# An antibody against the aromatic patch and strand edge of a KOW domain

How does an antibody grip a surface where aromatic rings, which need covering, lie beside charged side chains and backbone groups, which need partners or water? This site on a KOW domain-containing protein from Burkholderiaceae posed that problem.

Target: MQVNTFRTGDKVMVVAKDEFYAYIDGWRGRVGSRDGLPDGYVRVECVDEGIDKQFFVPCDQVALLVGR

Starting antibody: VH: QVQLKQSGAELVRPGASVKLSCKASGYTFSKYSMNWLKKRPGQGLEWIARILPEFGITYYNENFKDKATLTAEKSSSNVYMQLSSLTSEDSAVYFCARPLNPVSISDGGVIDVWGTGTTVTVSS VL: DIVMTQSQKFMSTSGGDRVSITCKTSQNVNKNVAWFQQKPGQSPKLLIYSASTRYTGVSDRFTGSGSGTEFIFTISYAQSEDLADYFCHQNYVLSTTFGAGTKLELK

Predicted structure:
Amino acid sequence: MQVNTFRTGDKVMVVAKDEFYAYIDGWRGRVGSRDGLPDGYVRVECVDEGIDKQFFVPCDQVALLVGR
Amino acid sequence: QVQLKQSGAELVRPGASVKLSCKASGYTFSKYSMNWLKKRPGQGLEWIARILPEFGITYYNENFKDKATLTAEKSSSNVYMQLSSLTSEDSAVYFCARPLNPVSISDGGVIDVWGTGTTVTVSS
Amino acid sequence: DIVMTQSQKFMSTSGGDRVSITCKTSQNVNKNVAWFQQKPGQSPKLLIYSASTRYTGVSDRFTGSGSGTEFIFTISYAQSEDLADYFCHQNYVLSTTFGAGTKLELK
């Protein structure tokens, strides 16, 4: 459904729409590379308590915060 | 209660293949990655591979990429590991294990739930 | 791969004493180290993660500390049920690795 129009480096926030992503709802991060990315998903790169983490998040559950 | 039930012990001949299974229960199967690990006496655990059932994506330890193949069956909450071209070096106890964090794909994860282990014995 | 080194293969206790096990890593892993207990014929049990956080239900006799390349796991009052293998694990990178273990034995 959703086409991934995010660019690498975009500042984003997770806006969860289902139970699967509720754990990270409201988390802020940046859009990562498209390498190995499933269709309809965004790679969201976050830092959680000093630890780098990555998530595949559906495009409709990612909101742009500030353009790059 | 979260449980990982592994298939029974295997006695196999060199050169053969074996397919091990790990059945998950007590949690939303597709939301967690599943790891396979190898334990030989006197050696540390070796991480073999991780599968992310939600996406059908598998990450392999370079040392095992030509040895192990992981698949997942979401409808039955099963993960399988096929080991090919077996040698005596493959004789070990193999564990499936689930990490604590449900959606992270970027690190080894904090592993908190382990299967009971499957002993594979490769004999002539 | 990140090498996890536990220099002591065996440690002895006469009971009630303090036991400390060291794990050294071949490169900086920040606080991304866990400690496991494994008894013969059983699966590993998670005790400590993120270097110093106790897993749910784990006795406060078990503590962990360290960051970077050196980590210490301590049993404050060793008991007979603590006789087991203990090993460290780094989860800093995707290719996660384990120490070879330290067996705690009765003196």

All structures and binding changes here were computed from modelled interfaces, and none was measured. Each trial mutated the template, the best design so far. Numbering is sequential along each chain rather than by an antibody scheme. Antibody residues carry VH or VL, and all others belong to the target.

## The aromatic patch and its borders

Trial 1 changed VH phenylalanine 55 to leucine, VH isoleucine 57 to valine and VL asparagine 32 to lysine. VH Phe55 had lain against Pro38, Tyr41 and Phe56, VH Ile57 against Phe56, and VL Asn32 against Ile51. The variant was predicted to bind far more weakly. It yielded no reliable pose, though shrinking two side chains over Phe56 plausibly loosened the fit.

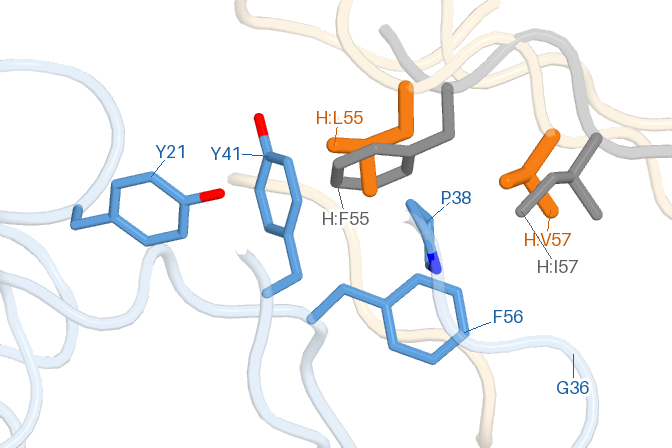
VH phenylalanine 55 to leucine and isoleucine 57 to valine near Pro38, Tyr41 and Phe56, with old side chains gray, new ones orange and target residues blue. Dashes in these pictures mark polar contacts in a single prediction; a bond that most other predictions lack is treated as absent in the text.

Trial 2 took VH lysine 31, which rested on Phe20, to glycine, and VH serine 106, hydrogen-bonded to the Gln54 backbone, to arginine. The calculation disfavored the pair. The placement was again uncertain, but glycine cannot cover a ring, and arginine may have been too bulky at the strand.

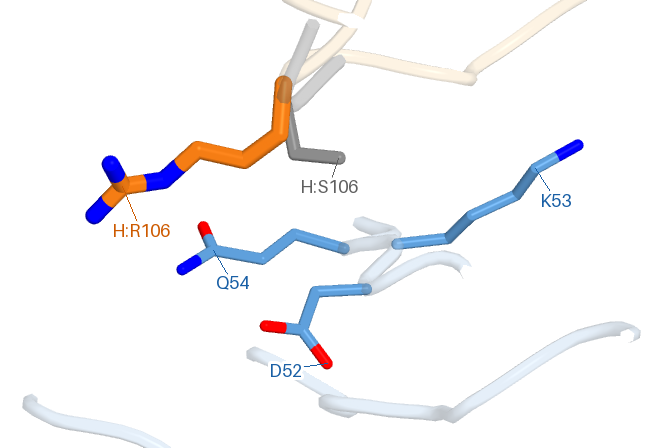
VH serine 106 to arginine beside Asp52, Lys53 and Gln54.

In trial 3, VH asparagine 101 and VH aspartate 107 each became tyrosine, and VL tyrosine 92 became lysine. The first had grazed Tyr23 and Lys53, the second had grazed Ile51, Asp52 and Lys53, and the third had no lasting contact. This set was predicted to improve binding and became the template. VH Tyr101 settled against Tyr23 and VL Lys92 against Ile51, while VH Tyr107 found no stable partner. VH Thr28 also reached Phe20, and VH Val103 reached Tyr21. Fuller coverage of the rings probably helped.

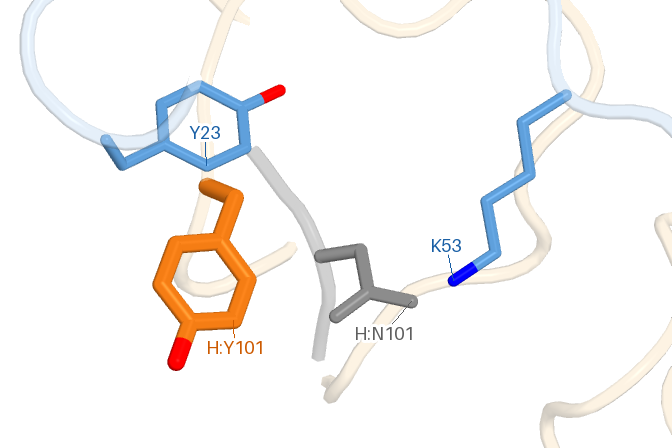
VH asparagine 101 to tyrosine near Tyr23 and Lys53.

Trial 4 changed VH glutamate 54, by then hydrogen-bonded to Tyr41, to leucine. It also returned VH tyrosine 101, on Tyr23, to asparagine and VL lysine 92, on Ile51, to tyrosine. These mutations were expected to reduce affinity. VH Asn101 still met Tyr23, and VL Tyr92 touched Ile51 and bonded to the Glu49 backbone. However, VH Leu54 only brushed Tyr41, while VH Thr28 left Phe20 and VH Ile105 left Phe55. Those losses apparently outweighed the new bond.

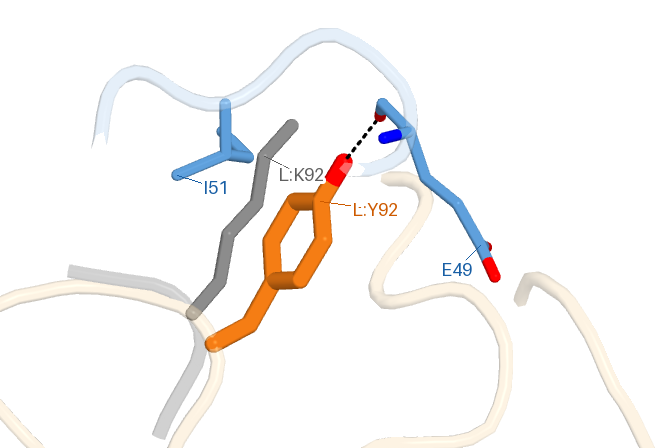
VL lysine 92 to tyrosine beside Glu49 and Ile51.

Trial 5 combined VH lysine 31 to arginine, at the Phe20 contact, with VL asparagine 32 to aspartate, where the amide had just skimmed Glu49. The combination was predicted to be deleterious. Yet VH Arg31 stayed on Phe20, and VL Asp32 formed a salt bridge with Lys53. The contacts left this unexplained, although a carboxylate near Glu49 may have cost more than the bridge repaid.

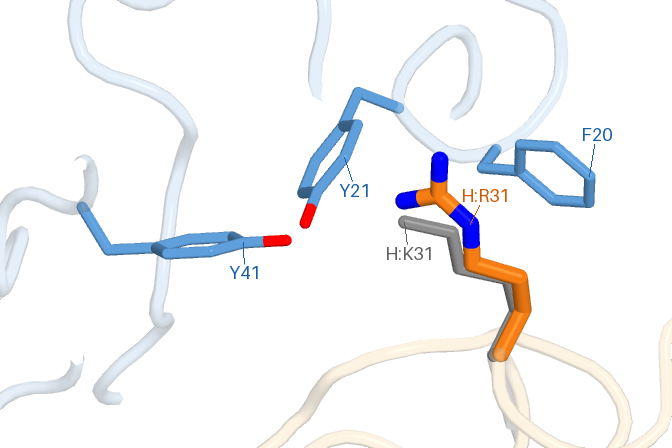
VH lysine 31 to arginine near Phe20, Tyr21 and Tyr41.

Trial 6 changed VH phenylalanine 55, on Pro38, Tyr41 and Phe56, to arginine, and VL lysine 92, on Ile51, to leucine. The calculation strongly disfavored the result. No dependable pose emerged, but a charge seemed a poor substitute for a ring in that largely nonpolar niche.

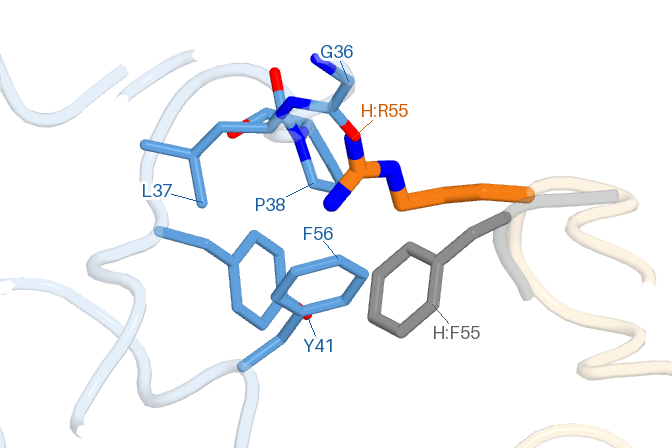
VH phenylalanine 55 to arginine, overlaid on the template's pose near Pro38, Tyr41 and Phe56.

Trial 7 shortened VH glutamate 54, the partner of Tyr41, to aspartate, and VH valine 103, against Tyr21 and Tyr23, to alanine. This was predicted to impair binding. VH Asp54 lost steady contact and VH Ala103 kept only Tyr21, suggesting that both fell short of their partners.

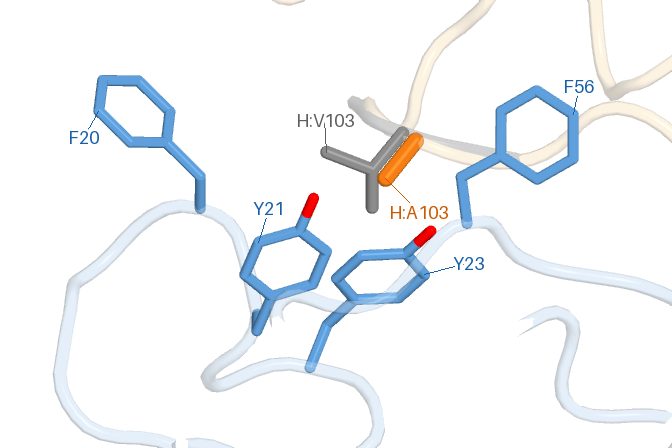
VH valine 103 to alanine among Phe20, Tyr21, Tyr23 and Phe56.

## The Lys53 strand and the Glu49 turn

Trial 8 introduced VH leucine 100 to histidine, VH serine 104 to isoleucine and VL asparagine 30 to arginine. The leucine had no regular contact, the serine touched Phe55, and the asparagine bonded to the Glu49 backbone. The design was predicted to bind much more tightly, and all three mutations entered the template. VH Ile104 spanned Lys53 and Phe55, VL Arg30 lay on Gly50, and VH His100 remained unengaged. A branched hydrocarbon covering both the ring and the lysine's aliphatic stem was a likely contributor, though never tested alone.

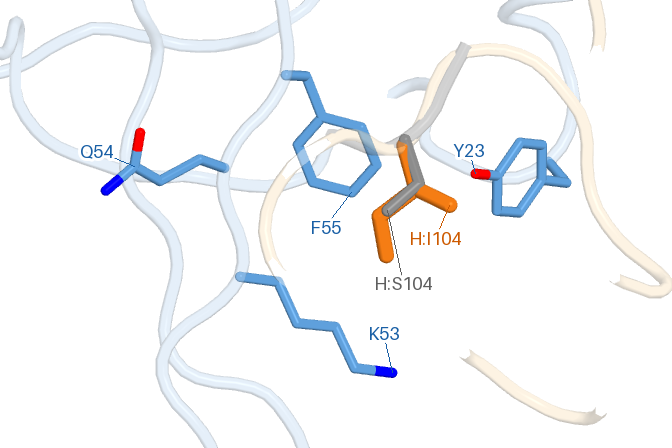
VH serine 104 to isoleucine near Tyr23, Lys53 and Phe55.

Trial 9 changed VH serine 30, which had no steady partner, to threonine; VH tyrosine 101, on Tyr23, to arginine; and VH isoleucine 104, on Lys53 and Phe55, to lysine. Predicted binding was severely impaired. VH Thr30 stayed free, VH Arg101 kept Tyr23 and VH Lys104 kept Phe55, but that lysine's charge now sat close to Lys53. Repulsion probably outweighed the contacts gained by VL Arg30 with the Glu49 backbone and VL Lys92 with Ile51.

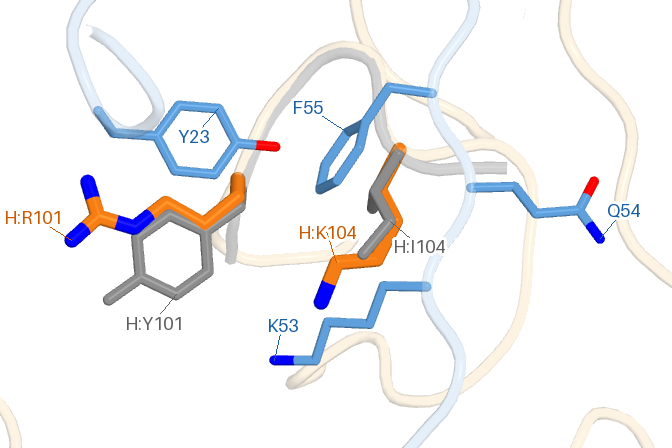
VH isoleucine 104 to lysine and tyrosine 101 to arginine near Tyr23, Lys53 and Phe55.

In trial 10, VH isoleucine 105 and VH tyrosine 107 each became methionine, and VL arginine 30 became histidine. VH Ile105 had paired backbones with Gln54 while touching Gln54, Phe55 and Phe56; VH Tyr107 had touched Lys53, and VL Arg30 Gly50. The set was expected to reduce affinity greatly. VH Met105 preserved the pairing but lost Phe55. VH Met107 met Asp52 and Lys53, while VL His30 touched Ile51 and bonded to the Glu49 backbone. Flexible methionine may have fitted the strand less snugly, though the contacts hardly explained so large a drop.

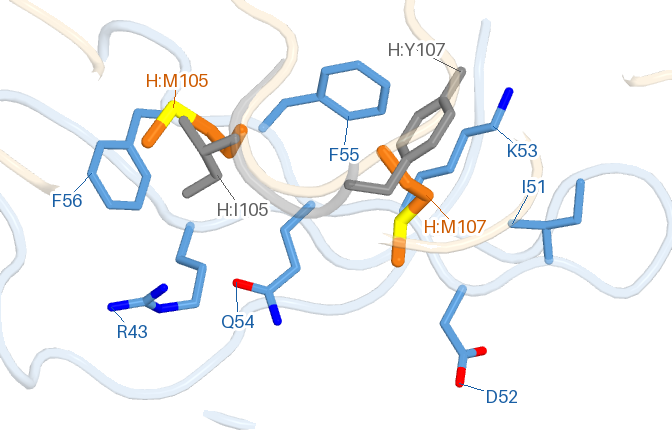
VH isoleucine 105 and tyrosine 107, each to methionine, along the strand from Ile51 to Phe56.

Trial 11 retried VH serine 30 to threonine, at a position without steady contact, alongside VL asparagine 32 to threonine, on Ile51. The calculation favored the pair, which was carried forward. VH Thr30 still had no partner, but VL Thr32 held Ile51, joined by VL Arg30 and VL Lys92. The compact threonine perhaps let these neighbors close around it.

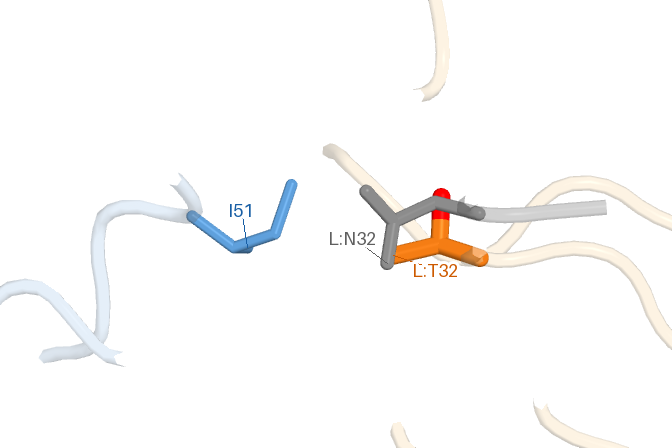
VL asparagine 32 to threonine beside Ile51.

## The aromatic patch and the Ile51 flank

Trial 12 enlarged VH phenylalanine 55, on Pro38, Tyr41 and Phe56, to tryptophan, and changed VH serine 106, bonded to the Gln54 backbone, to asparagine. The pair was predicted to be roughly neutral, so the template stood. VH Trp55 kept the same partners, and VH Asn106 added a bond to the Asp52 backbone and contact with Lys53. Those gains may have been offset as VH Glu54 lost Tyr41 and VH Ile57 lost Phe56.

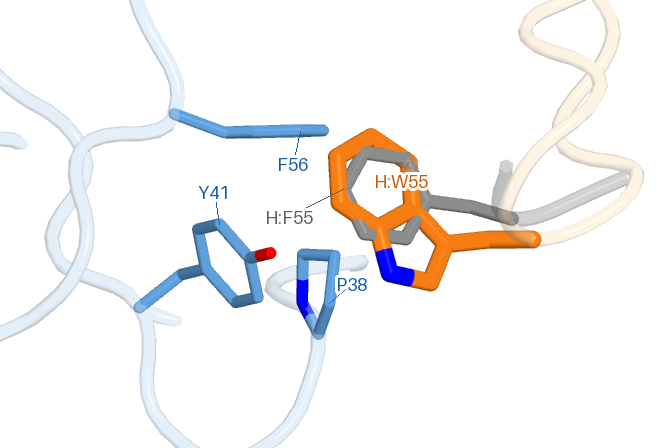
VH phenylalanine 55 to tryptophan beside Pro38, Tyr41 and Phe56.

Trial 13 changed VH phenylalanine 55 to glycine, VH tyrosine 101 to leucine and VH valine 103 to tyrosine. The first had occupied the Pro38, Tyr41 and Phe56 niche; the others had covered Tyr23, with the valine also on Tyr21. The variant was predicted to bind far more weakly. It could not be placed reliably, consistent with an emptied niche or crowding by VH Tyr103.

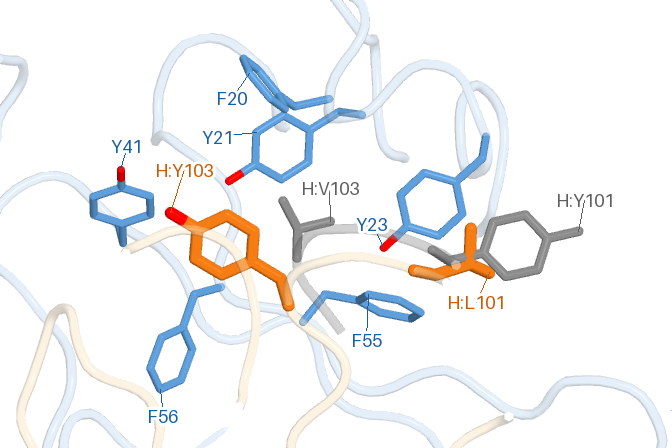
VH valine 103 to tyrosine and tyrosine 101 to leucine near Phe20, Tyr21 and Tyr23.

Trial 14 took VH tyrosine 107, on Ile51 and Lys53, to asparagine, and VL lysine 92, on Ile51, to tyrosine. Predicted affinity was essentially unchanged, and the template was retained. VH Asn107 only grazed Asp52 and Lys53, VL Tyr92 disengaged, and VL Arg30 left Ile51. These contacts therefore seemed dispensable, pointing indirectly to VH Tyr101 in trial 3.

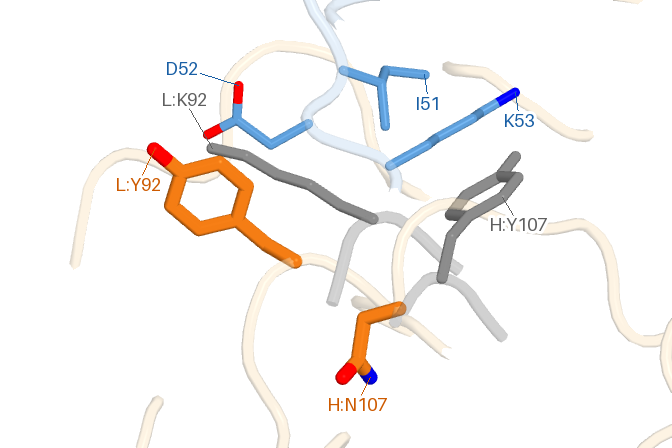
VH tyrosine 107 to asparagine and VL lysine 92 to tyrosine near Ile51, Asp52 and Lys53.

Trial 15 changed VH valine 103, on Tyr21 and Tyr23, to glycine, with two mutations at positions lacking stable contacts: VH glycine 109 to aspartate and VL serine 52 to alanine. The set was predicted to be highly deleterious. VH Gly103 made a backbone hydrogen bond with Phe56 but abandoned both tyrosines, and the other two stayed unengaged. VH Ile104 and VH Tyr107 lost Lys53, and VL Lys92 lost Ile51, suggesting that the heavy-chain loop had shifted.

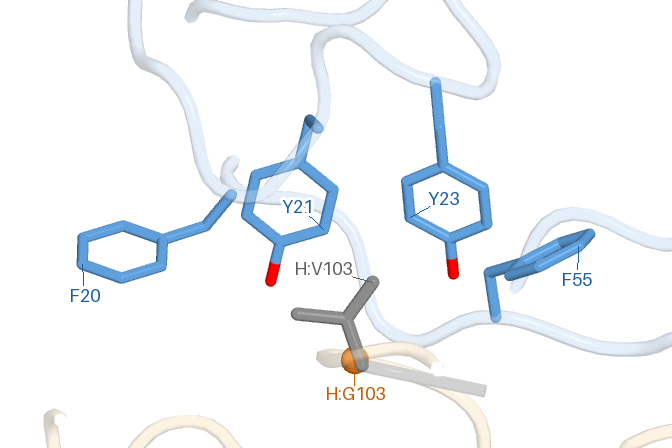
VH valine 103 to glycine near Phe20, Tyr21, Tyr23 and Phe55.

## The whole interface

The best design came from trial 11 and included the mutations of trials 3 and 8. It had a confidently modelled interface and was predicted to bind much more tightly than the starting antibody.

Final antibody: VH: QVQLKQSGAELVRPGASVKLSCKASGYTFTKYSMNWLKKRPGQGLEWIARILPEFGITYYNENFKDKATLTAEKSSSNVYMQLSSLTSEDSAVYFCARPHYPVIISYGGVIDVWGTGTTVTVSS VL: DIVMTQSQKFMSTSGGDRVSITCKTSQNVRKTVAWFQQKPGQSPKLLIYSASTRYTGVSDRFTGSGSGTEFIFTISYAQSEDLADYFCHQNKVLSTTFGAGTKLELK

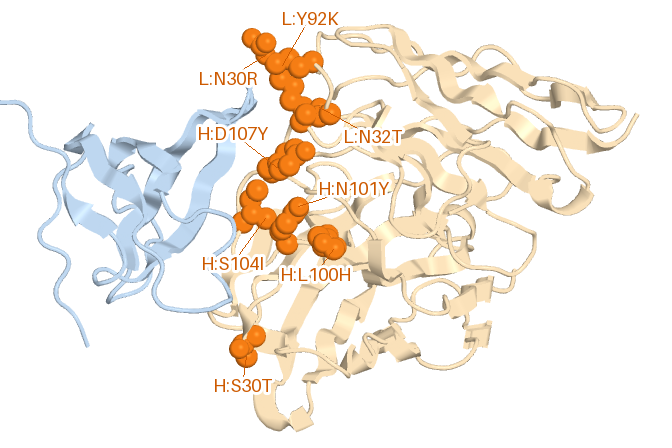
The final complex, with the target pale blue, the antibody pale orange and side chains that differ from the start as orange spheres.

Mutations always came in groups, so individual preferences remain inferences. The predictions favored an aromatic ring at VH 55 against Pro38, Tyr41 and Phe56, flanked by VH Ile57 and by a glutamate at VH 54 long enough to reach Tyr41. They favored tyrosine at VH 101 and valine at VH 103 over Tyr23 and Tyr21, with VH Lys31 on Phe20. Along the strand, they preferred isoleucines at VH 104 and 105 and a small hydrogen-bonding residue at VH 106. Beside Ile51 they preferred threonine at VL 32, with arginine at VL 30 on the neighboring turn, while VH 107 and VL 92 appeared more forgiving.

The calculation disfavored designs that removed the VH 55 ring, shortened VH 54 or 103, or put positive charge at VH 104 beside Lys53. An added hydrogen bond or salt bridge did not rescue designs that gave up coverage of the aromatic rings or set a carboxylate near Glu49.